The target is a bacterial ACT domain-containing protein.

Target sequence: MQADNRRAADLDRIVHWPEDSTMTCSISRVEYFHTTIKDRPGEAYKFLSQLALLRINLLAFNAAPINPTDTKITIFPENPKFMKNEASRAGLYLEGPHPALLVQCDDRLGALADIHLHIYEANVNVESASGVTDGRGAFGYVIHVKKEDFEKAAEALGI

Starting minibinder sequence: MSEEEIEALKEFIIRMINEINNLIDTSKDEEIVEELMDNPKFQKFEKLAVSALSDLPEEFEEMSKKEGKELEKEMEELYEEYKKKFEESNQ

Predicted complex (target, then binder):
Amino acid sequence: MQADNRRAADLDRIVHWPEDSTMTCSISRVEYFHTTIKDRPGEAYKFLSQLALLRINLLAFNAAPINPTDTKITIFPENPKFMKNEASRAGLYLEGPHPALLVQCDDRLGALADIHLHIYEANVNVESASGVTDGRGAFGYVIHVKKEDFEKAAEALGI
Amino acid sequence: MSEEEIEALKEFIIRMINEINNLIDTSKDEEIVEELMDNPKFQKFEKLAVSALSDLPEEFEEMSKKEGKELEKEMEELYEEYKKKFEESNQ
């Protein structure tokens, strides 16, 4: 029974791939927001300190330069409605929400390939993906697809 | 406000953010944290902090002119009030 963690399944779905019944992945629909900061020392620290002051918890965070002076911040809040409300109240402009897929699995060689196989079989192009291990036997993996392909990708992954 | 006074206020804001975040991070009393987060003076400080650190110069200057020094005093008092509450709760 791949749904034994039903409390978590209110927000995501537990998936067991047939060839490795001992491996579990939690795959969920998540939302993210964009903003821009200056590309100079201390700006990410200041931005993240503001989020902490507003008590906004993150699932993931990405910062990448978009030109010589600016860095694009992408943030994946634990609670998107809370973040949107608090940011609006405090005057922090965030562009979003936008959908993405979050995968949390036991760290196993081939787990990412299995996920991408499902998306490939649904004829969906992955625009970008980023993964990171916690160093303790698990990893997180964020997948971006075109908005028009999002539901198809999610269905392919069983959510 | 002079440029010197503006920079001093921004420096205060950054210091206060760090002090409050540390105070909350070391707390185990979620009820007191919720009380602080609902405090109108704190919510006003949150808006000031966002305007100061998000490069919103017109909004920040307007807030600074109207309430900058009074808000500094209010936040120092609020910080000390909650520091005491958290210390008593953690004992």

Every structure described here, and every gain, loss or lack of change in affinity, is computed rather than measured.

The first step puts glutamine in place of Glu46, on helix 3 of the binder. The glutamate rests against the target's Leu53 and Leu54 and forms a salt bridge with its Arg89, but also lies near its negatively charged Glu86. The mutation is expected to enhance affinity. Gln46 still touches both leucines and adds a hydrogen bond to the backbone of target Leu53. That bond, together with relief from charge repulsion, probably outweighs the lost salt bridge. This variant becomes the template, the design on which further mutations are made until one improves on it.

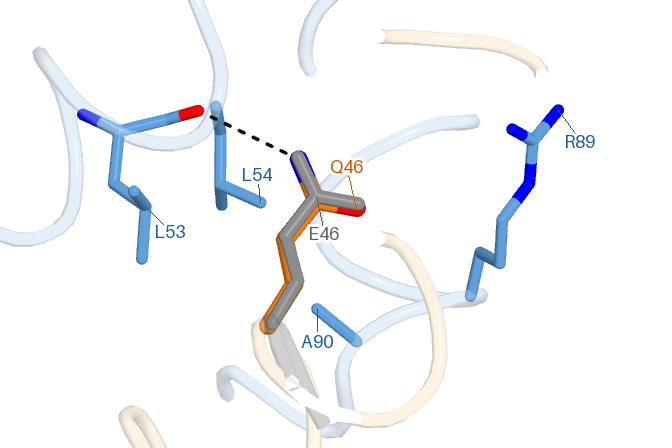
Glutamine (orange) in place of binder Glu46 (gray), with target Leu53, Leu54, Arg89 and Ala90 in blue. These views use one predicted model apiece and draw its polar contacts as dashes; only those that persist from model to model count as bonds in the text.

Next comes leucine in place of Ile20, a helix 1 residue that touches target Leu53. Predicted affinity is about the same, so the template stays. Leucine meets the same partner, suggesting that either hydrophobic shape serves here.

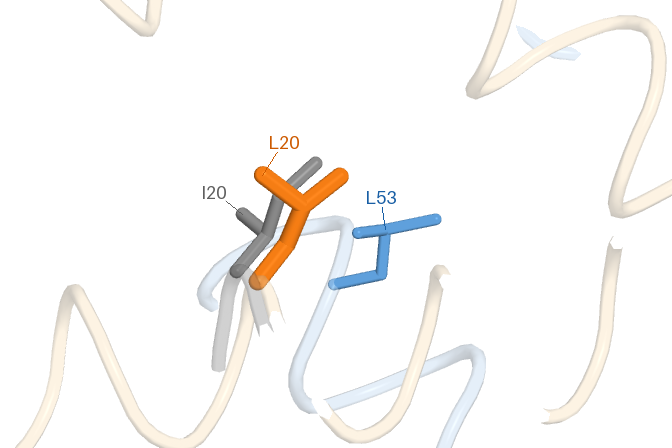
Leucine in place of Ile20, beside target Leu53.

On binder helix 2, leucine goes in place of Ile32, which has no lasting contact with the target. No real change in affinity is expected, and Ile32 is retained. The leucine does not engage the target either.

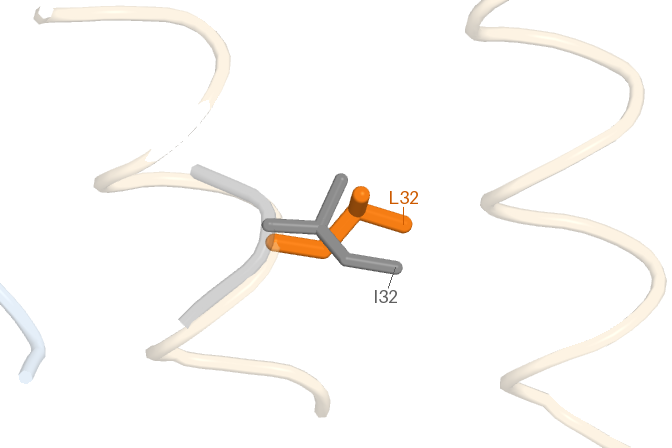
Leucine in place of Ile32, with no target residue near enough to show.

The next step tries threonine in place of Val50, which nestles on helix 3 against the target's Ala90, Gly91 and Leu92. This is expected to reduce affinity, and the template keeps valine. Threonine preserves those contacts and adds hydrogen bonds to target Gln50 and the Ala90 backbone. The two side chains are similar in shape, so the likely cost is stripping water from a hydroxyl, which new hydrogen bonds do not always repay.

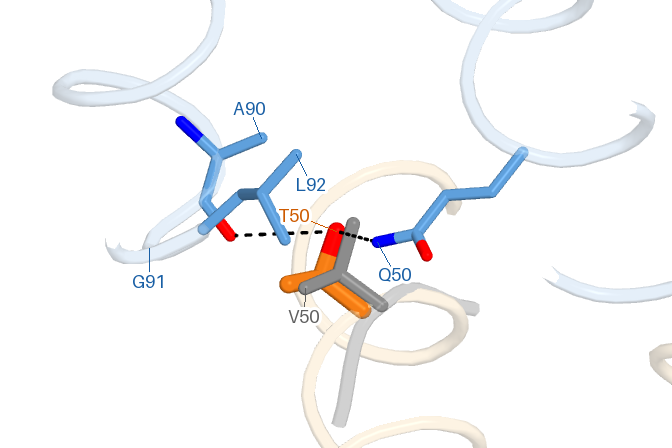
Threonine in place of Val50, among target Gln50, Ala90, Gly91 and Leu92.

Tryptophan is then tested in place of Gln46, which touches target Leu53 and Leu54 and bonds to the backbone of the former. Predicted affinity falls sharply, and the mutation is dropped. The binder can no longer be placed reliably on the target. Plausibly the indole is too bulky and cannot reproduce the amide's hydrogen bond.

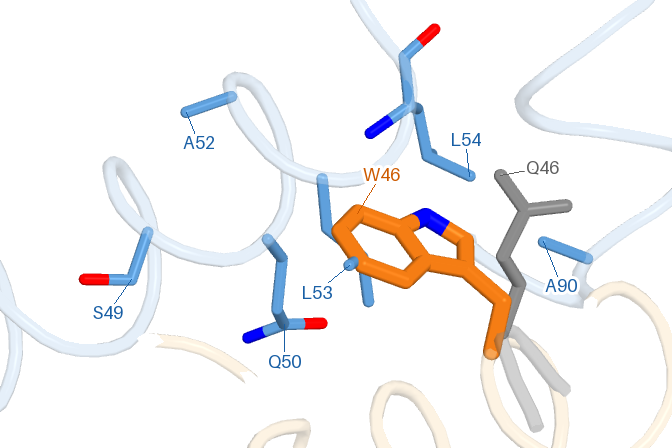
Tryptophan in place of Gln46, overlaid on the template's pose near target Gln50, Leu53, Leu54 and Ala90.

Two mutations follow together: leucine in place of Ile17 and histidine in place of Ser54. Ile17, on helix 1, lies against target Ser49 and Leu53, while the loop residue Ser54 grazes target Gln50 and Leu92. The pair is expected to reduce affinity greatly and is discarded. No dependable binding arrangement emerges. Altered packing or crowding by the histidine ring could be responsible, but the two cannot be separated.

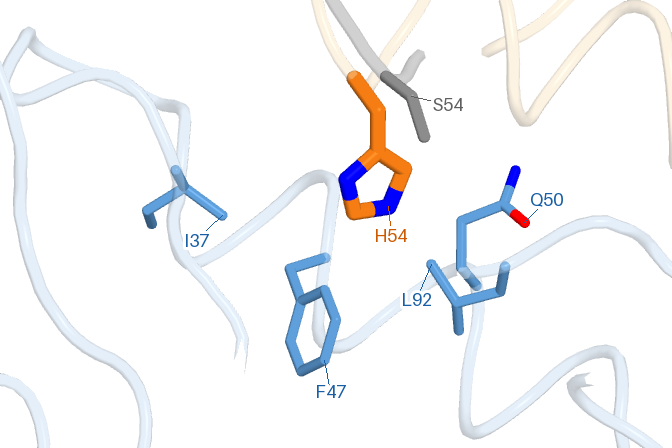
Histidine in place of Ser54, with target Ile37, Phe47, Gln50 and Leu92.

Another step combines asparagine in place of Asp38, on helix 2, with phenylalanine in place of Leu78, on helix 5. Neither original residue is in sustained contact with the target. Together the mutations are expected to enhance affinity, and both join Gln46 in the template. The new residues also stay off the interface, but the binder shifts: its Asn21 and Asp25 engage target Arg55, while its Ile17 leaves target Ser49 and its Ile20 leaves target Leu53. The effect seems indirect, perhaps through the binder's own packing or charge, and cannot be assigned to either mutation alone.

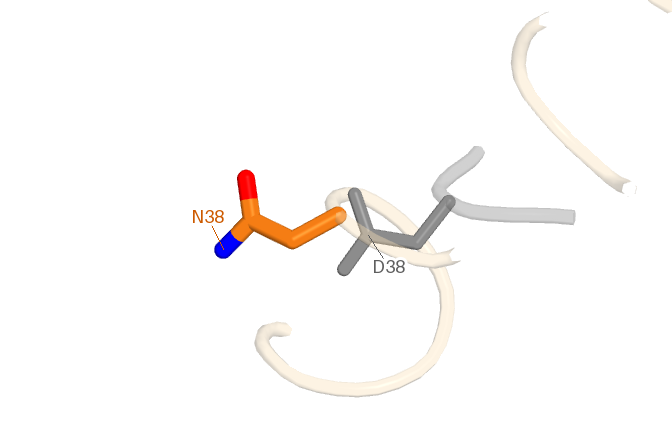
Asparagine in place of Asp38, with no target residue close by.

Back on helix 3, phenylalanine goes in place of Gln46 and glutamate in place of Lys47. Gln46 now hydrogen-bonds to the target's Arg89 and Leu53 backbone and touches its Leu54, while Lys47 leans on target Ala90. A large reduction in affinity is predicted, so neither is adopted. The resulting complex is too uncertain to interpret. As with tryptophan, an aromatic ring probably suits position 46 poorly, though the charge reversal may contribute.

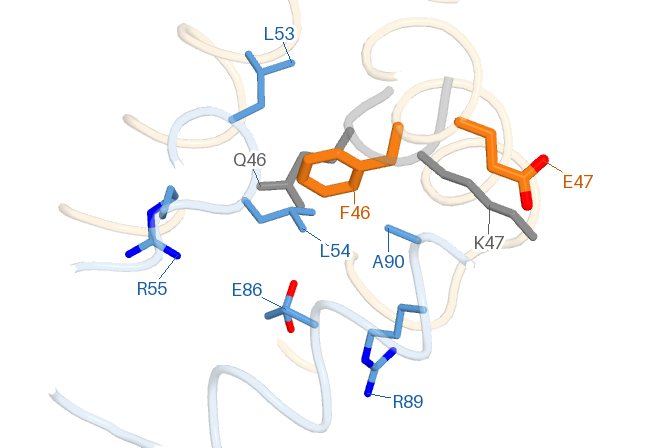
Phenylalanine in place of Gln46 and glutamate in place of Lys47, near target Leu53, Leu54, Glu86, Arg89 and Ala90.

The following step puts glutamate in place of Asp55 and glutamine in place of Asn90. Asp55, in a binder loop, pairs with target Arg40 close to target Glu43, whereas Asn90, on helix 5, has no regular target partner. Affinity is expected to hold level, and the template is unchanged. Glu55 keeps both the salt bridge and the like-charged neighbor, so the balance presumably stays the same.

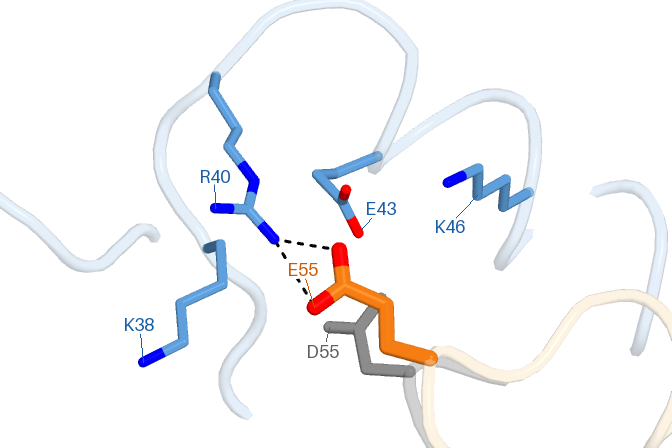
Glutamate in place of Asp55, with target Lys38, Arg40, Glu43 and Lys46.

On helix 1, threonine is tried in place of Asp25, which forms a salt bridge with target Arg55. The predicted effect is neutral, and aspartate stays. Threonine only brushes the arginine, but binder Asn21 gains a backbone hydrogen bond with it. Either that compensates or the salt bridge contributes little.

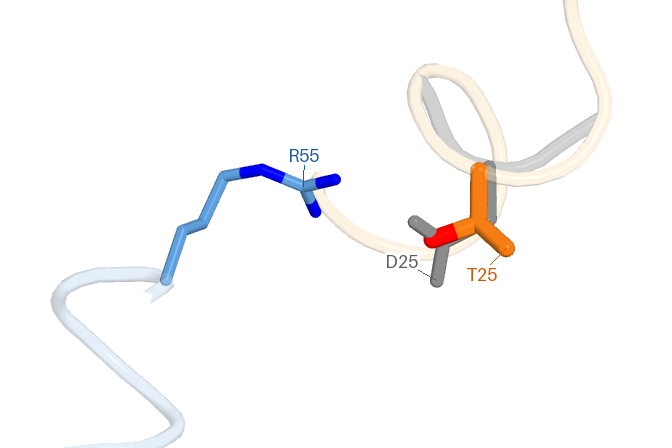
Threonine in place of Asp25, beside target Arg55.

Glutamate in place of Asp55 returns, now with glutamate in place of Leu56. Of these loop residues, only Asp55 consistently meets the target, at Arg40 and near Glu43. Expected affinity hardly moves, and neither mutation is kept. Glu55 retains those neighbors and also reaches target Lys38, apparently to little benefit, while Glu56 finds no stable partner.

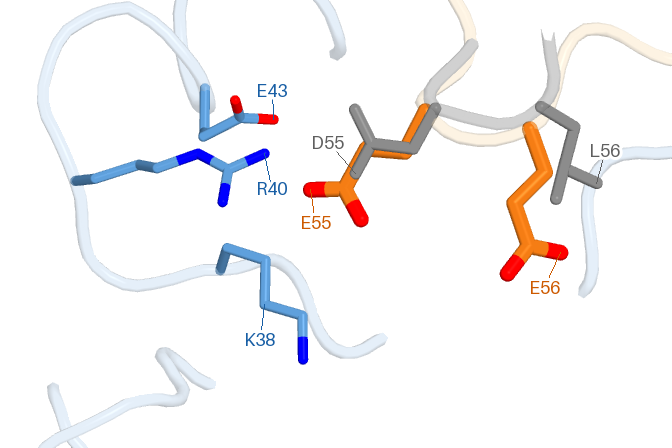
Glutamates in place of Asp55 and Leu56, near target Lys38, Arg40 and Glu43.

Lysine in place of Thr26 alters a helix 1 position outside the interface. It is expected to leave affinity much as it is, so the template stands. The lysine makes no persistent target contact, which probably explains why its charge matters little.

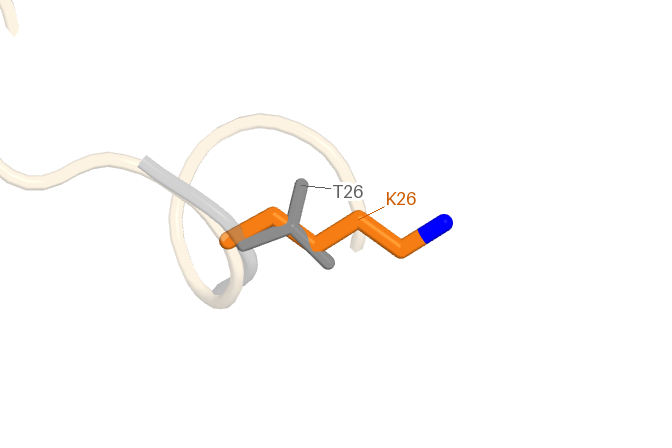
Lysine in place of Thr26, with no target residue in range.

The next pair is glutamine in place of Asn21, on helix 1, and phenylalanine in place of Met37, on helix 2. Both original residues touch target Arg55, Asn21 with a hydrogen bond, and Met37 also reaches target Phe82. This step is expected to reduce affinity and is set aside. Gln21 keeps the arginine bond and adds one to the backbone of target Leu53, but Phe37 misses Phe82, and binder Lys47 loses target Ala90. The lost packing may outweigh the extra bond, though neither mutation is tested alone.

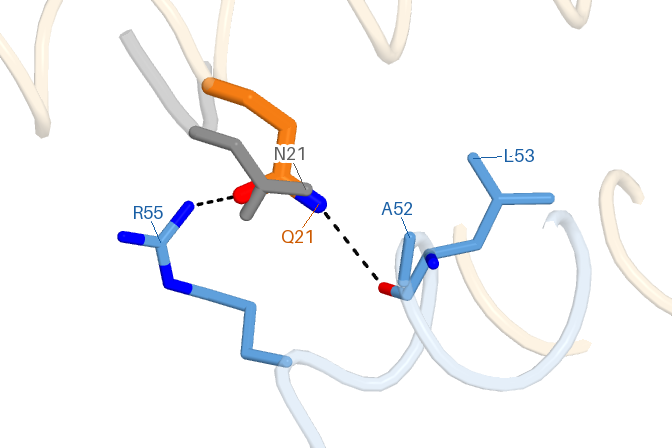
Glutamine in place of Asn21, with target Ala52, Leu53 and Arg55.

Aspartate then goes in place of Ile14, along with isoleucine in place of the binder's Leu53. Ile14, on helix 1, skims the target's Leu53, and the binder's leucine, on helix 3, sits against target Ser49 and Gln50. Predicted affinity drops, so the template remains. Ile53 extends its contacts to target Lys46 and Leu53, while Asp14 holds none. The contacts do not readily explain the loss, and they show that touching more residues need not help.

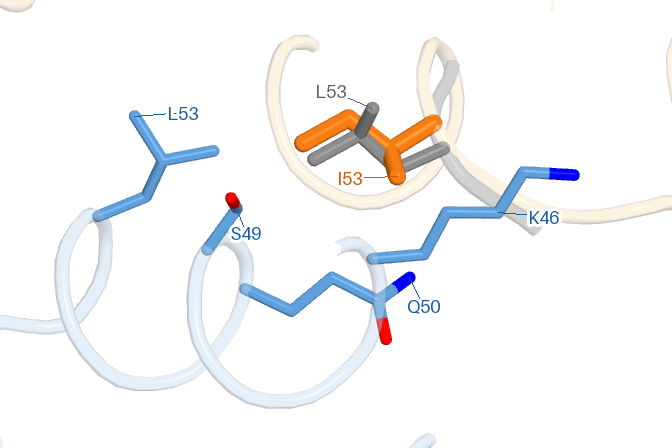
Isoleucine in place of binder Leu53, against target Lys46, Ser49, Gln50 and Leu53.

Helix 3 next receives glutamate in place of Gln43 and aspartate in place of Val50. Gln43 contacts target Arg89, partly through a backbone hydrogen bond, and Val50 sits among target Gln50, Leu54, Ala90 and Leu92. The mutations are expected to reduce affinity severely and are rejected. Modelling yields no trustworthy placement. Given the threonine result, burying a charge at position 50 is the likelier cause, although Glu43 may share the blame.

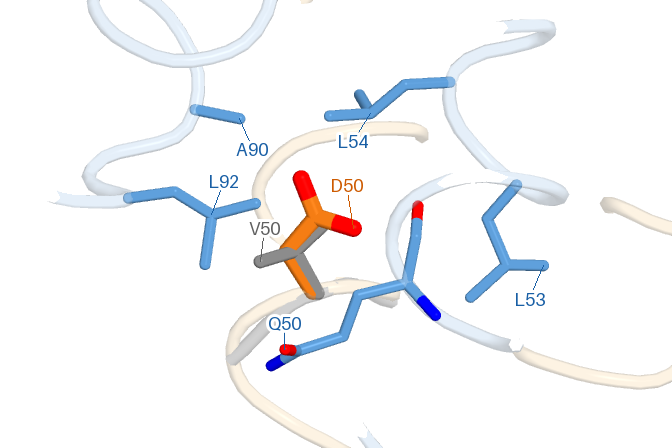
Aspartate in place of Val50, overlaid on the template's pose among target Gln50, Leu53, Leu54, Ala90 and Leu92.

Serine in place of Val50 is then paired with phenylalanine in place of binder Leu53. The valine occupies that same largely nonpolar patch, and the leucine touches target Ser49 and Gln50. A steep loss of affinity is predicted, and neither is carried forward. Ser50 hydrogen-bonds to target Gln50 but gives up valine's packing, while Phe53 spreads over target Tyr45, Lys46, Ser49, Gln50 and Leu53. Vacating the patch probably hurts, and the larger ring may also disturb the fit.

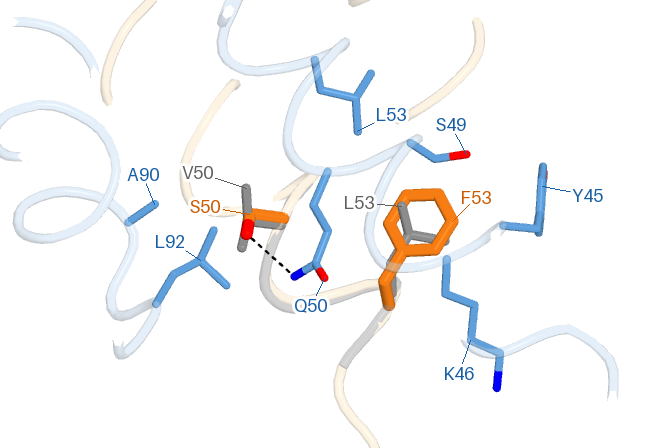
Serine in place of Val50 and phenylalanine in place of binder Leu53, with target Tyr45, Lys46, Gln50, Leu53, Ala90 and Leu92.

Leucine in place of Glu11 changes a helix 1 residue that does not engage the target. Affinity is expected to stay about the same, and glutamate is retained. The leucine likewise stays clear, so its hydrophobic surface presumably adds nothing to the interface.

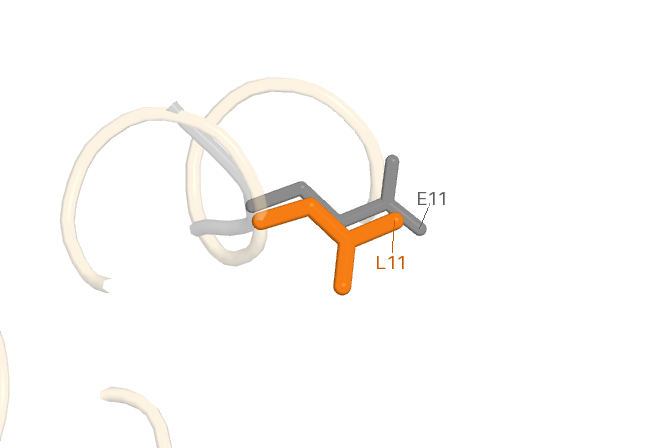
Leucine in place of Glu11, with no target residue nearby.

The best design overall carries glutamine in place of Glu46, asparagine in place of Asp38 and phenylalanine in place of Leu78. Together they are expected to enhance affinity greatly over the start, and the interface is modelled with confidence.

Final sequence: MSEEEIEALKEFIIRMINEINNLIDTSKDEEIVEELMNNPKFQKFQKLAVSALSDLPEEFEEMSKKEGKELEKEMEEFYEEYKKKFEESNQ

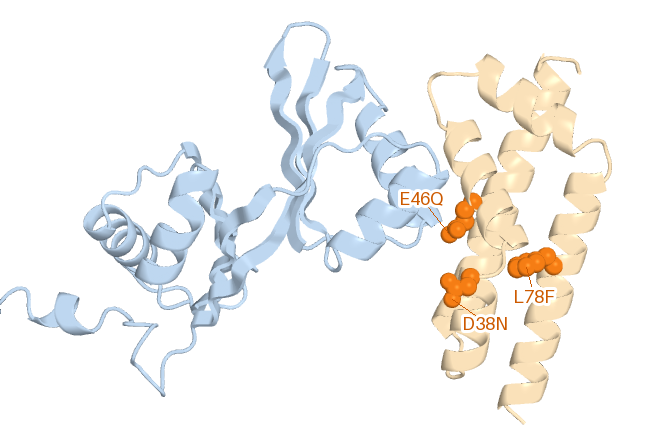
The final complex, with the target in pale blue, the binder in pale orange and the mutated side chains as orange spheres.

For this target, the predictions favor a binder whose helix 3 covers the surface formed by target Gln50, Leu53, Leu54, Ala90 and Leu92. Binder position 46 does best with a neutral amide that can hydrogen-bond to the target's Leu53 backbone and Arg89, and position 50 with a compact hydrophobic side chain such as valine. Around them, binder Ile17, Ala49 and Leu53 supply nonpolar packing, while binder Asn21, Ile24, Asp25 and Met37 surround target Arg55, although the charge at position 25 appears dispensable. Away from the interface, Asn38 and Phe78 are favored as a pair, whereas the other outlying changes tested alone make little difference. The predictions argue against acidic or aromatic residues at binder position 46, polar or charged residues at position 50, and giving up close packing for an extra hydrogen bond.